The starting design is an antibody Fv modelled against an addiction module toxin of the RelE/StbE family, with its three VH loops spread over a strand and neighbouring helices. All structures and binding outcomes here are computational estimates, and none has been measured.

Target: MKYEIKFTNQFKKDIKLAKKQNKNLDKLLKVIDLLSNGEKLEAKYRDHDLSGNYKGTRECHIEPDWLLVYEIRNDVLVLMLYRLGSHSELFKK

Starting design: VH: QVQLVESGGGVVQPGRSLRLSCAASGFTSYYLNTHWVRQAPGKGLEWVAVINSIIDKWYSVDSVKGRFTISRDNSKNTLFLQMNSLRAEDTAVYYCAKSRFAYRPSGHMGVWGQGTTVTVSS VL: QSVLTQPPSVSAAPGQKVTISCSGSSSNIGRYTVSWYQQLPGTAPKLLIYDNNKRPSGIPDRFSGSKSGTSTTLGITGLQTGDEADYYCGTAESGARYVVFGGGTKLTVL

Structure prediction before any mutation:
């Protein structure tokens, strides 16, 4: 495994919400496994950089409207997990 | 260099309880799947349970459901297997093992402890 | 009465090749990747093969794995007396929540 995984307190809350929503957490774990091993995500995940308040992070689509916001910190070999949720849950206020 | 050390084994009567510990030392990826595997004297390996620490979900083999549970300490460096209502057939060496992966079916258990012995006899 | 069937024992002379089979079904080996473990006498198991045919760092290339249909095979070439051990295959069962092991194969190096 290439990167140590760390996650924010908000990500922990996002996980609890995903459980209440009966989301397929195995899909999340599969994406985390790929990222932490430095593997390239397939095109279906639509992985891309974010801007604005999330500048410096990336977003991928576990499902069309179920998103993972993360950052690879190559200098310290860390995969940081920031947010998990729908587009409206993460970006709409 | 990751090491796993099991403890808490012993000799107990049927119907009693034991709590096994699995302590990880070194720089350990605590989010990797951690398994309990047991081996009865002279027998093969039997998978018992797994926990994933990213999502805090765990699963066990049907024969121990309702009797065994998994928990961990606040540091998440120590995993516990609480074994209640012990039976003679639970007699085994109990290993904890860490997967190479944060998630993949099939275990792929790359790091094993040396085991702790549980004997359930009258 | 293991879900995965292995021969109880195999033997070969030092320097020879041996194969150890592991037969399952479409609900396990046919669907999920396999792993192989070595257990030397009196010790904990050690991972030899993962993802059907990959070796962890430190495992010599004389150990190999393959999978075809619902069966998997561990190959060991250049047998050494230190290879005398029990060998287990492992995989997931349908539903991906459980790990199952074969019954084990005792390798004797004569």
């Amino acid at each position: 495994m290439k990167y140590e995984i760390k996650f924010t307190n908000q990500f922990k809350k996002d996980i609890k919400l995903a459980k209440k929503q009966n989301k397929n957490l195995d899909k999340l774990l599969k994406v985390i496994d790929l990222l932490s091993n430095g593997e390239k995500l397939e095109a279906k995940y639509r992985d891309h950089d974010l801007s604005g308040n999330y500048k410096g992070t990336r977003e991928c689509h576990i499902e069309p409207d179920w998103l993972l916001v993360y950052e690879i910190r190559n200098d310290v070999l860390v995969l940081m997990l920031y947010r998990l949720g729908s587009h409206s849950e993460l970006f709409k206020k | 260099q990751v090491q796993l050390v099991e403890s808490g084994g012993g000799v107990v009567q049927p119907g009693r309880s034991l709590r096994l510990s699995c302590a990880a030392s070194g720089f350990t990826s605590y989010y990797l799947n951690t398994h309990w595997v047991r081996q009865a004297p002279g027998k093969g390996l039997e998978w018992v349970a797994v926990i994933n620490s990213i999502i805090d979900k765990w699963y066990s083999v049907d024969s121990v459901k309702g009797r065994f549970t998994i928990s961990r300490d606040n540091s998440k460096n120590t995993l516990f297997l609480q074994m209640n209502s012990l039976r003679a057939e639970d007699t085994a060496v109990y290993y904890c093992a860490k997967s190479r992966f944060a998630y993949r079916p099939s275990g792929h258990m790359g790091v094993w402890g040396q085991g702790t012995t549980v004997t359930v006899s009258s | 009465q293991s879900v995965l069937t292995q021969p109880p024992s195999v033997s070969a002379a030092p320097g020879q090749k041996v194969t150890i089979s592991c037969s399952g079904s479409s609900s396990n080996i046919g669907r999920y990747t396999v792993s192989w473990y070595q257990q030397l006498p009196g010790t904990a198991p050690k991972l030899l093969i993962y993802d059907n045919n990959k070796r962890p760092s430190g495992i010599p290339d004389r150990f190999s794995g393959s999978k075809s249909g619902t069966s998997t095979t561990l190959g060991i070439t250049g047998l050494q007396t230190g290879d005398e051990a029990d060998y287990y295959c492992g995989t997931a069962e349908s539903g991906a929540r459980y790990v199952v092991f074969g019954g084990g194969t005792k390798l004797t190096v004569l």

Numbering is sequential along each chain, and binder residues are marked VH or VL. In CDR-H1, VH Phe27, Tyr30, Tyr31 and Leu32 cover target Met1, Glu4, Ile5 and Phe7. In CDR-H2, VH Asn52, Ile54 and Ile55 gather around target Leu29. CDR-H3 lies along the same helix, from target Asp26 to Asp33.

## Mutant 1

What does VH Tyr103→Glu + Arg104→Tyr do in CDR-H3?

Prediction: The mutant is far less likely to bind, by the model. In the parent sequence, VH Tyr103 rests on target Asp26, Leu29 and Lys30, while VH Arg104 forms a salt bridge with target Asp33. The mutant cannot be placed reliably. Removing a positive charge and adding a negative one beside two aspartates plausibly hurts, but neither substitution can be blamed separately.

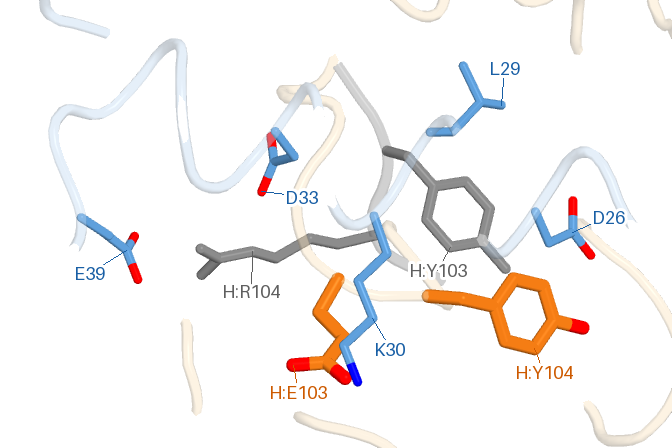
VH Tyr103→Glu + Arg104→Tyr is laid onto the earlier pose, with old side chains gray, new ones orange, and target Asp26, Leu29, Lys30, Asp33 and Glu39 blue. Dashes in these pictures mark polar contacts in a single prediction; some don't hold up in repeat predictions, and the text doesn't count them.

## Mutant 2

How does VH Tyr30→Asp + Ile54→Arg fare?

Prediction: Binding becomes much less likely in the model. VH Tyr30 originally meets target Phe7, and VH Ile54 meets target Leu29 and Ile32. No dependable pose emerges for the mutant. Both substitutions bring charge to a hydrophobic surface, which probably cannot repay the cost of stripping away water.

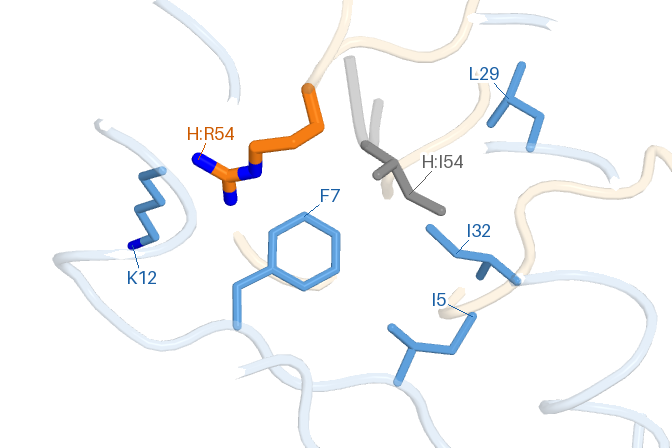
VH Ile54→Arg is shown with target Ile5, Phe7, Lys12, Leu29 and Ile32.

## Mutant 3

What follows from VH Ala102→Val in CDR-H3?

Prediction: The model finds this mutant more likely to bind, and it becomes the parent sequence. Valine keeps alanine's packing and backbone hydrogen bond with target Asp33, while VH Phe101 loses its packing on that residue. The branched side chain may fill the space beside the helix better, though no new contact demonstrates this.

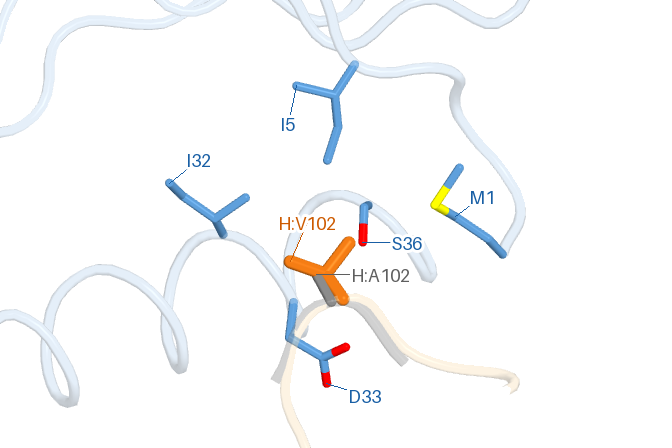
VH Ala102→Val appears with target Met1, Ile5, Ile32, Asp33 and Ser36.

## Mutant 4

What is the effect of VH Phe101→His?

Prediction: The modelled chance of binding falls. Phenylalanine now packs against target Asn37, whereas histidine only grazes target Asp33 and Asn37. VH Val102 gains contact with target Ile32, but VH Arg104 loses a salt bridge to target Glu39. The smaller, more polar ring may support the loop less well.

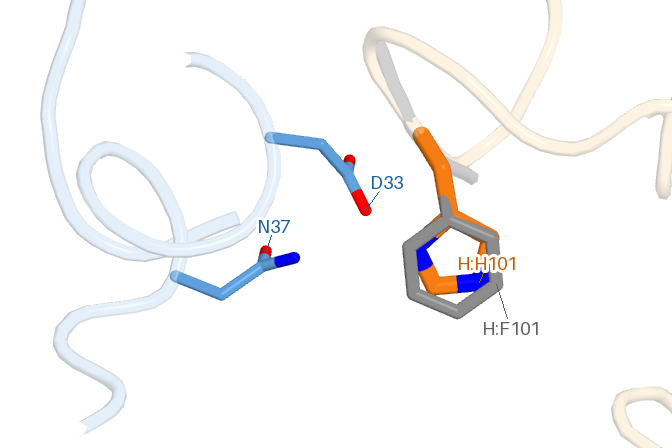
VH Phe101→His is drawn beside target Asp33 and Asn37.

## Mutant 5

How does the design respond to VH Asp56→Phe in CDR-H2?

Prediction: It is less likely to bind, by the model. Both side chains merely brush target Lys19, so the contacts do not explain the decline. One possibility is that the ring remains exposed to water, where aspartate is better suited.

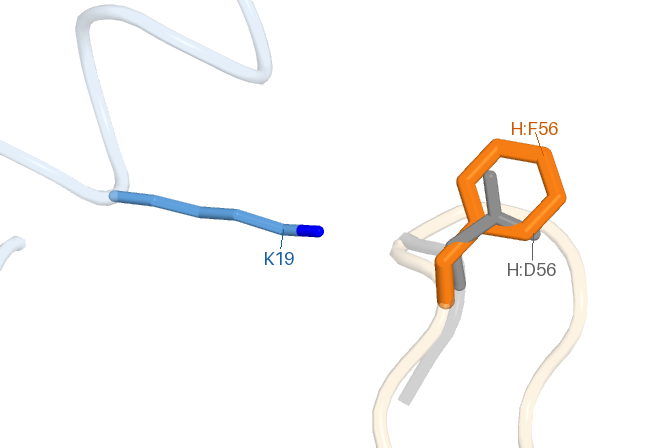
VH Asp56→Phe is shown near target Lys19.

## Mutant 6

What happens with VH Asn52→Phe in the same loop?

Prediction: The model rates binding as less likely. Asparagine and phenylalanine both lie against target Leu29, and the ring gains no further partner. Even beside a leucine, extra hydrophobic bulk may be difficult to accommodate.

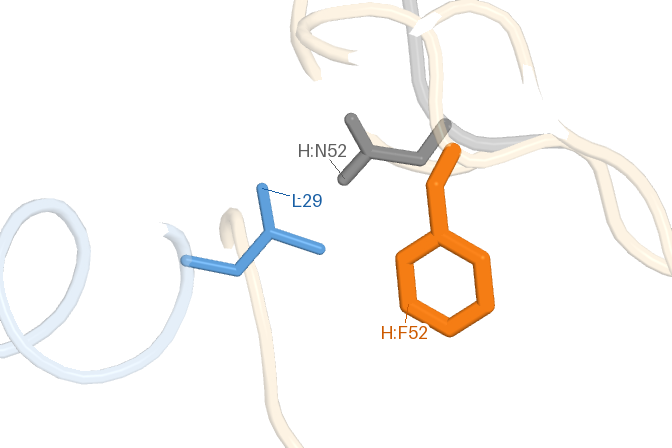
VH Asn52→Phe appears next to target Leu29.

## Mutant 7

What comes of VH Ser29→Asn + VL Arg97→Tyr?

Prediction: Together they lower the computed likelihood of binding. VH Asn29 keeps serine's contact with target Met1, adds Glu4 and Ile5, and hydrogen-bonds to the Ile5 backbone. In CDR-L3, the salt bridge from VL Arg97 to target Asp26 gives way to a hydrogen bond, and elsewhere VH Phe101 loses its packing on target Asn37. These losses may outweigh the added contacts.

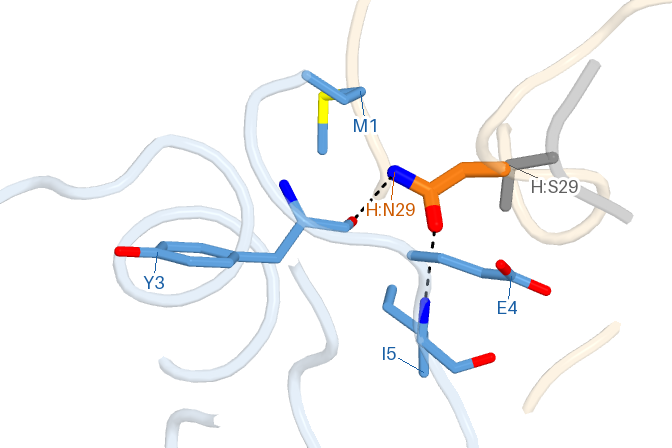
VH Ser29→Asn is shown with target Met1, Tyr3, Glu4 and Ile5.

## Mutant 8

How does VH Ser53→Leu + Ile55→Val in CDR-H2 compare?

Prediction: This mutant is more likely to bind, by the model, and both substitutions enter the parent sequence. Like isoleucine, VH Val55 sits on target Leu25 and Leu29 and hydrogen-bonds through its backbone to target Lys19. VH position 53 has no consistent target contact before or after. The unchanged contacts leave the gain unexplained, and the credit belongs to the pair.

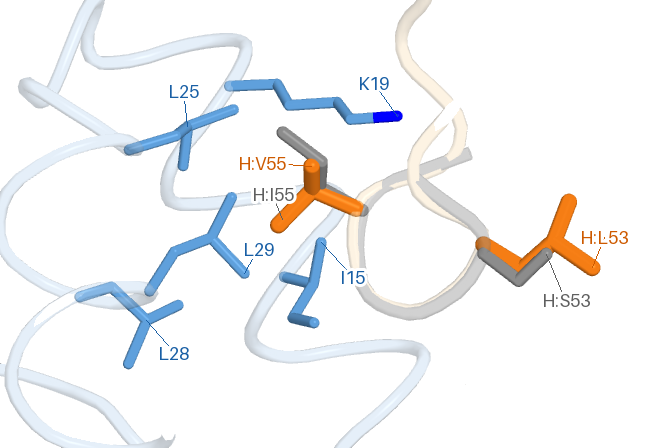
VH Ser53→Leu + Ile55→Val is drawn with target Ile15, Lys19, Leu25, Leu28 and Leu29.

## Mutant 9

What does VH Phe101→Gly do?

Prediction: Binding is computed to be less likely. Phenylalanine here only skims target Asp33 and Asn37, and glycine skims Asp33 alone. Some packing is gained elsewhere, but VH Tyr103 loses its backbone hydrogen bond to target Asp33, and VH Arg104 its salt bridge to target Glu39. As with histidine, the result suggests that phenylalanine helps position its neighbours.

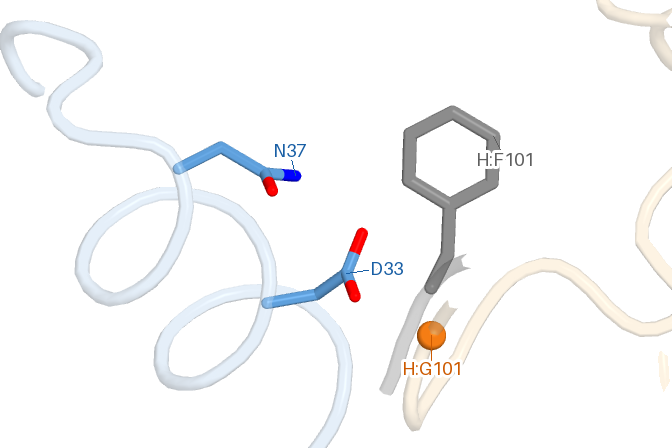
VH Phe101→Gly appears beside target Asp33 and Asn37.

## Mutant 10

What is the outcome of VH Leu32→Tyr + Arg104→Glu?

Prediction: The pair makes binding less likely in the model. VH Leu32 packs against target Met1, whereas tyrosine makes only glancing contact with target Lys2 and Asn37. VH Glu104 gives up arginine's salt bridges to target Asp33 and Glu39 and scarcely reaches Lys30. Lost packing and charge repulsion could both contribute.

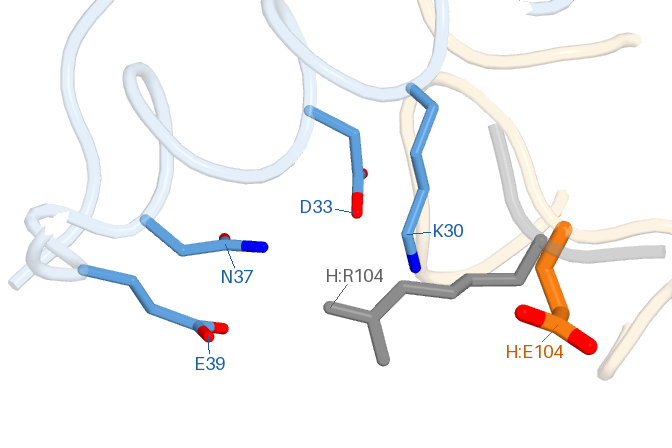
VH Arg104→Glu is shown with target Lys30, Asp33, Asn37 and Glu39.

## Mutant 11

How does VH Arg104→Leu + His108→Ala fare?

Prediction: The modelled likelihood of binding rises, making this the parent sequence. VH Leu104 trades both salt bridges for packing on target Leu29, while VH position 108 has no lasting target contact in either form. VH Val102 also reaches target Leu29, VH Phe101 regains target Asp33, and VH Lys57 meets target Lys19. Fuller hydrophobic coverage may more than replace the charge pairs, though the alanine could help indirectly.

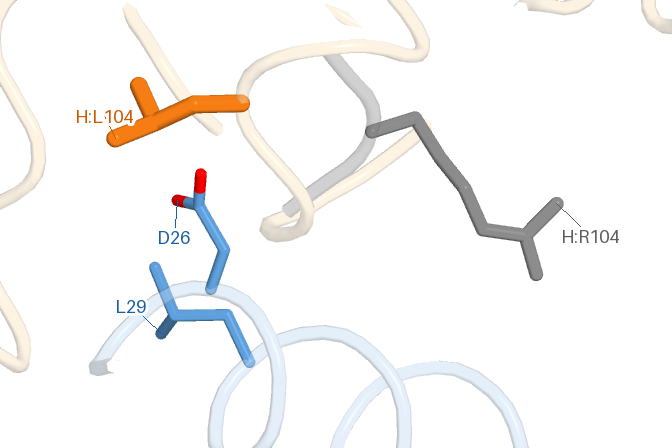
VH Arg104→Leu is shown near target Asp26 and Leu29, with the old binder laid onto the new pose.

## Mutant 12

What follows from VH Ser29→Asn + Ser106→Asp?

Prediction: By the model, the mutant is much less likely to bind. VH Asn29 packs against target Met1 and Ile5, where serine only grazes Met1. VH position 106 makes no regular target contact either way, yet VH Leu104 loses target Leu29 and VH Pro105 loses target Asp26. A new negative charge near this acidic stretch may disturb CDR-H3.

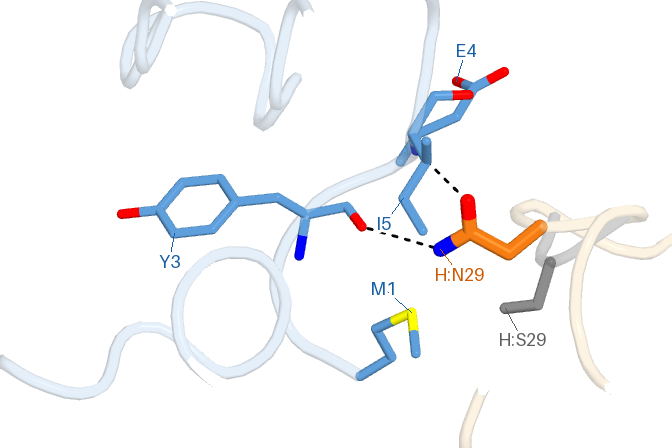
VH Ser29→Asn appears with target Met1, Tyr3, Glu4 and Ile5.

## Mutant 13

What happens with VH Val55→Asp?

Prediction: The computed chance of binding drops sharply. Valine lies against target Leu25 and Leu29, while the aspartate mutant yields no trustworthy pose. Since isoleucine and valine both fit here, the probable problem is a carboxylate facing two leucines.

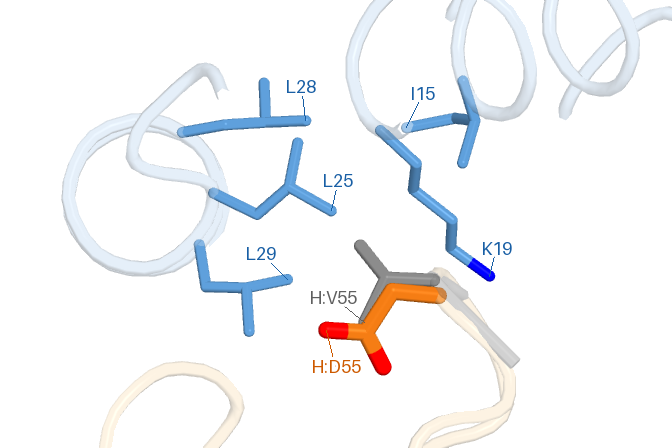
VH Val55→Asp is drawn with target Ile15, Lys19, Leu25, Leu28 and Leu29.

## Mutant 14

What does VH Ser29→Asn do alone?

Prediction: The mutant is about as likely to bind as the parent sequence, by the model, and is not kept. Asparagine replaces a faint touch on target Met1 with packing on Met1 and Ile5 and a hydrogen bond to the target Tyr3 backbone. Extra contacts thus need not help. The result also points to VH Ser106→Asp, alone or in combination, as the trouble in mutant 12.

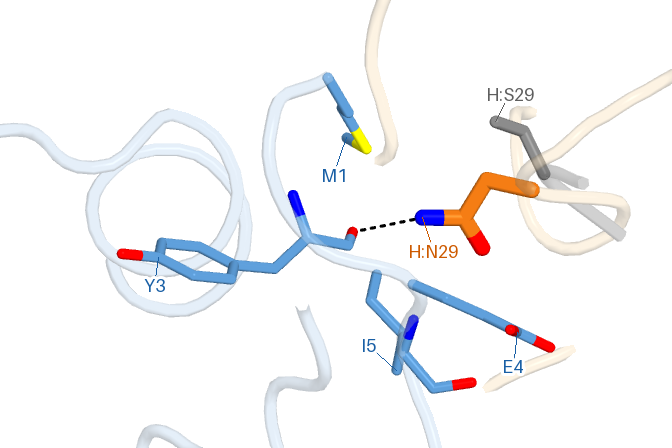
VH Ser29→Asn is shown beside target Met1, Tyr3, Glu4 and Ile5.

## Mutant 15

What comes of VH Lys57→Glu + VL Arg97→Tyr?

Prediction: The model judges binding far less likely. VH Glu57 keeps lysine's packing on target Lys19, adds a salt bridge to it and reaches target Leu25. VL Tyr97 hydrogen-bonds to target Asp26, whereas the arginine in this parent sequence has no stable partner. However, the pose shifts, pulling VH Tyr31 off target Ile5 and Phe7, and VH Val55 off target Leu25. The new polar bonds apparently cannot replace that packing.

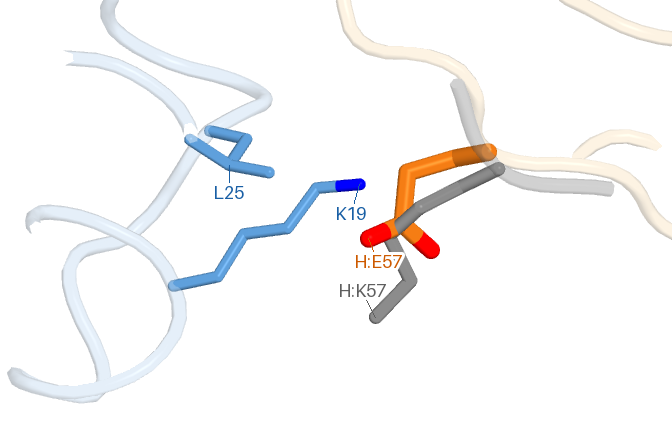
VH Lys57→Glu appears with target Lys19 and Leu25.

## Mutant 16

How does VH Tyr31→Trp in CDR-H1 compare?

Prediction: It is much less likely to bind in the model. Tyrosine lies on target Ile5 and Phe7, but tryptophan holds no steady contact. VH Leu32 picks up target Ile5, while VH Val102 loses target Leu29 and its backbone hydrogen bond to target Asp33. The larger ring probably fits poorly against the strand, with effects reaching CDR-H3.

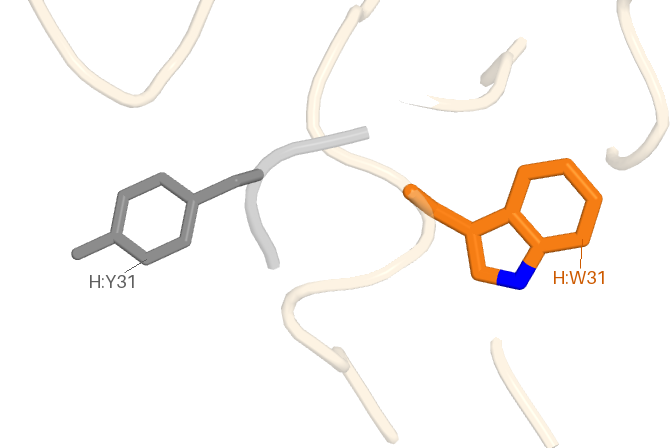
VH Tyr31→Trp is shown with the old binder laid onto the new pose and no target residue close enough to draw.

## Mutant 17

What does VH Lys57→Glu do alone?

Prediction: The modelled likelihood of binding falls steeply. Glutamate contacts target Leu25 instead of Lys19, and the pose again shifts, costing VH Tyr31 and Val55 the same packing as in mutant 15. VH Arg100 also comes close to the like-charged target Lys2. The charge reversal is therefore enough for a large decline without the VL substitution, perhaps because it favors a different placement of the binder.

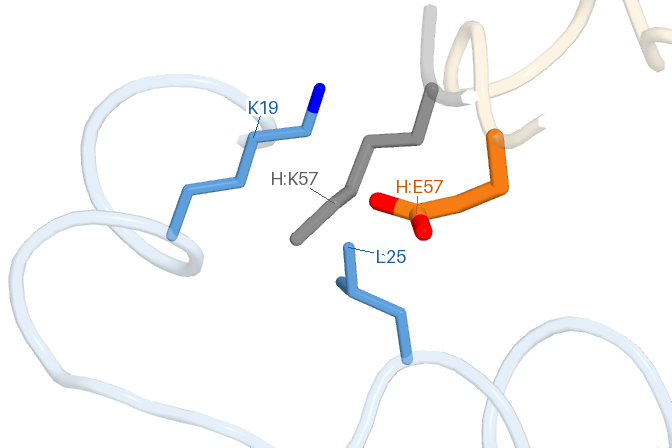
VH Lys57→Glu is drawn near target Lys19 and Leu25.

## The resulting design

The best design is mutant 11, which the model finds far more likely to bind than the start. It carries VH Ser53→Leu + Ile55→Val + Ala102→Val + Arg104→Leu + His108→Ala, and its interface is predicted with confidence.

Final design: VH: QVQLVESGGGVVQPGRSLRLSCAASGFTSYYLNTHWVRQAPGKGLEWVAVINLIVDKWYSVDSVKGRFTISRDNSKNTLFLQMNSLRAEDTAVYYCAKSRFVYLPSGAMGVWGQGTTVTVSS VL: QSVLTQPPSVSAAPGQKVTISCSGSSSNIGRYTVSWYQQLPGTAPKLLIYDNNKRPSGIPDRFSGSKSGTSTTLGITGLQTGDEADYYCGTAESGARYVVFGGGTKLTVL

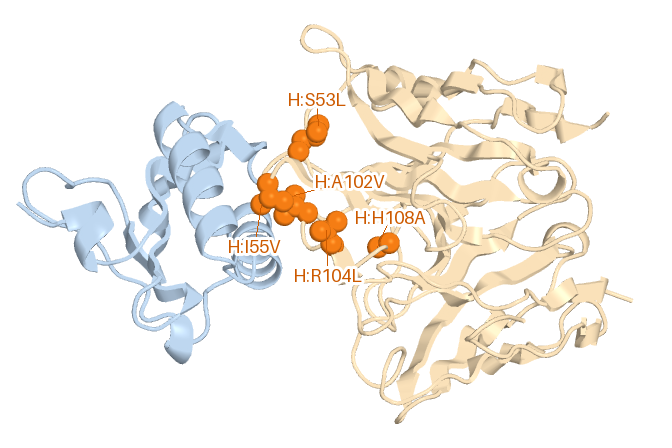
The final complex shows the target in pale blue and the binder in pale orange, with side chains that differ from the start as orange spheres.

## What this target wants

The predictions favor compact hydrophobic coverage of target Leu29 and its surroundings. VH Asn52, Ile54, Val55, Val102, Tyr103 and Leu104 all meet that residue. Aliphatic side chains suit VH positions 54, 55, 102 and 104, although only valine at 102 shows its benefit as a single substitution. On the strand, target Ile5 and Phe7 favor tyrosine over tryptophan at VH 31, while VH Leu32 covers target Met1.

Polar contacts border this patch. The backbones of VH Val55 and Asp56 hydrogen-bond to target Lys19, those of VH Val102 and Tyr103 to target Asp33, and VL Tyr98 bonds to target Asp26. The model also favors keeping phenylalanine at VH 101 and lysine at VH 57.

The predictions disfavor charge facing the hydrophobic patch, phenylalanine at VH 52 or 56, and glutamate at VH 57. Acidic residues at VH 103, 104 and 106 also look risky, though each appears only in a double mutant. Above all, they favor preserving the packing across strand and helix over adding a hydrogen bond or salt bridge at its expense.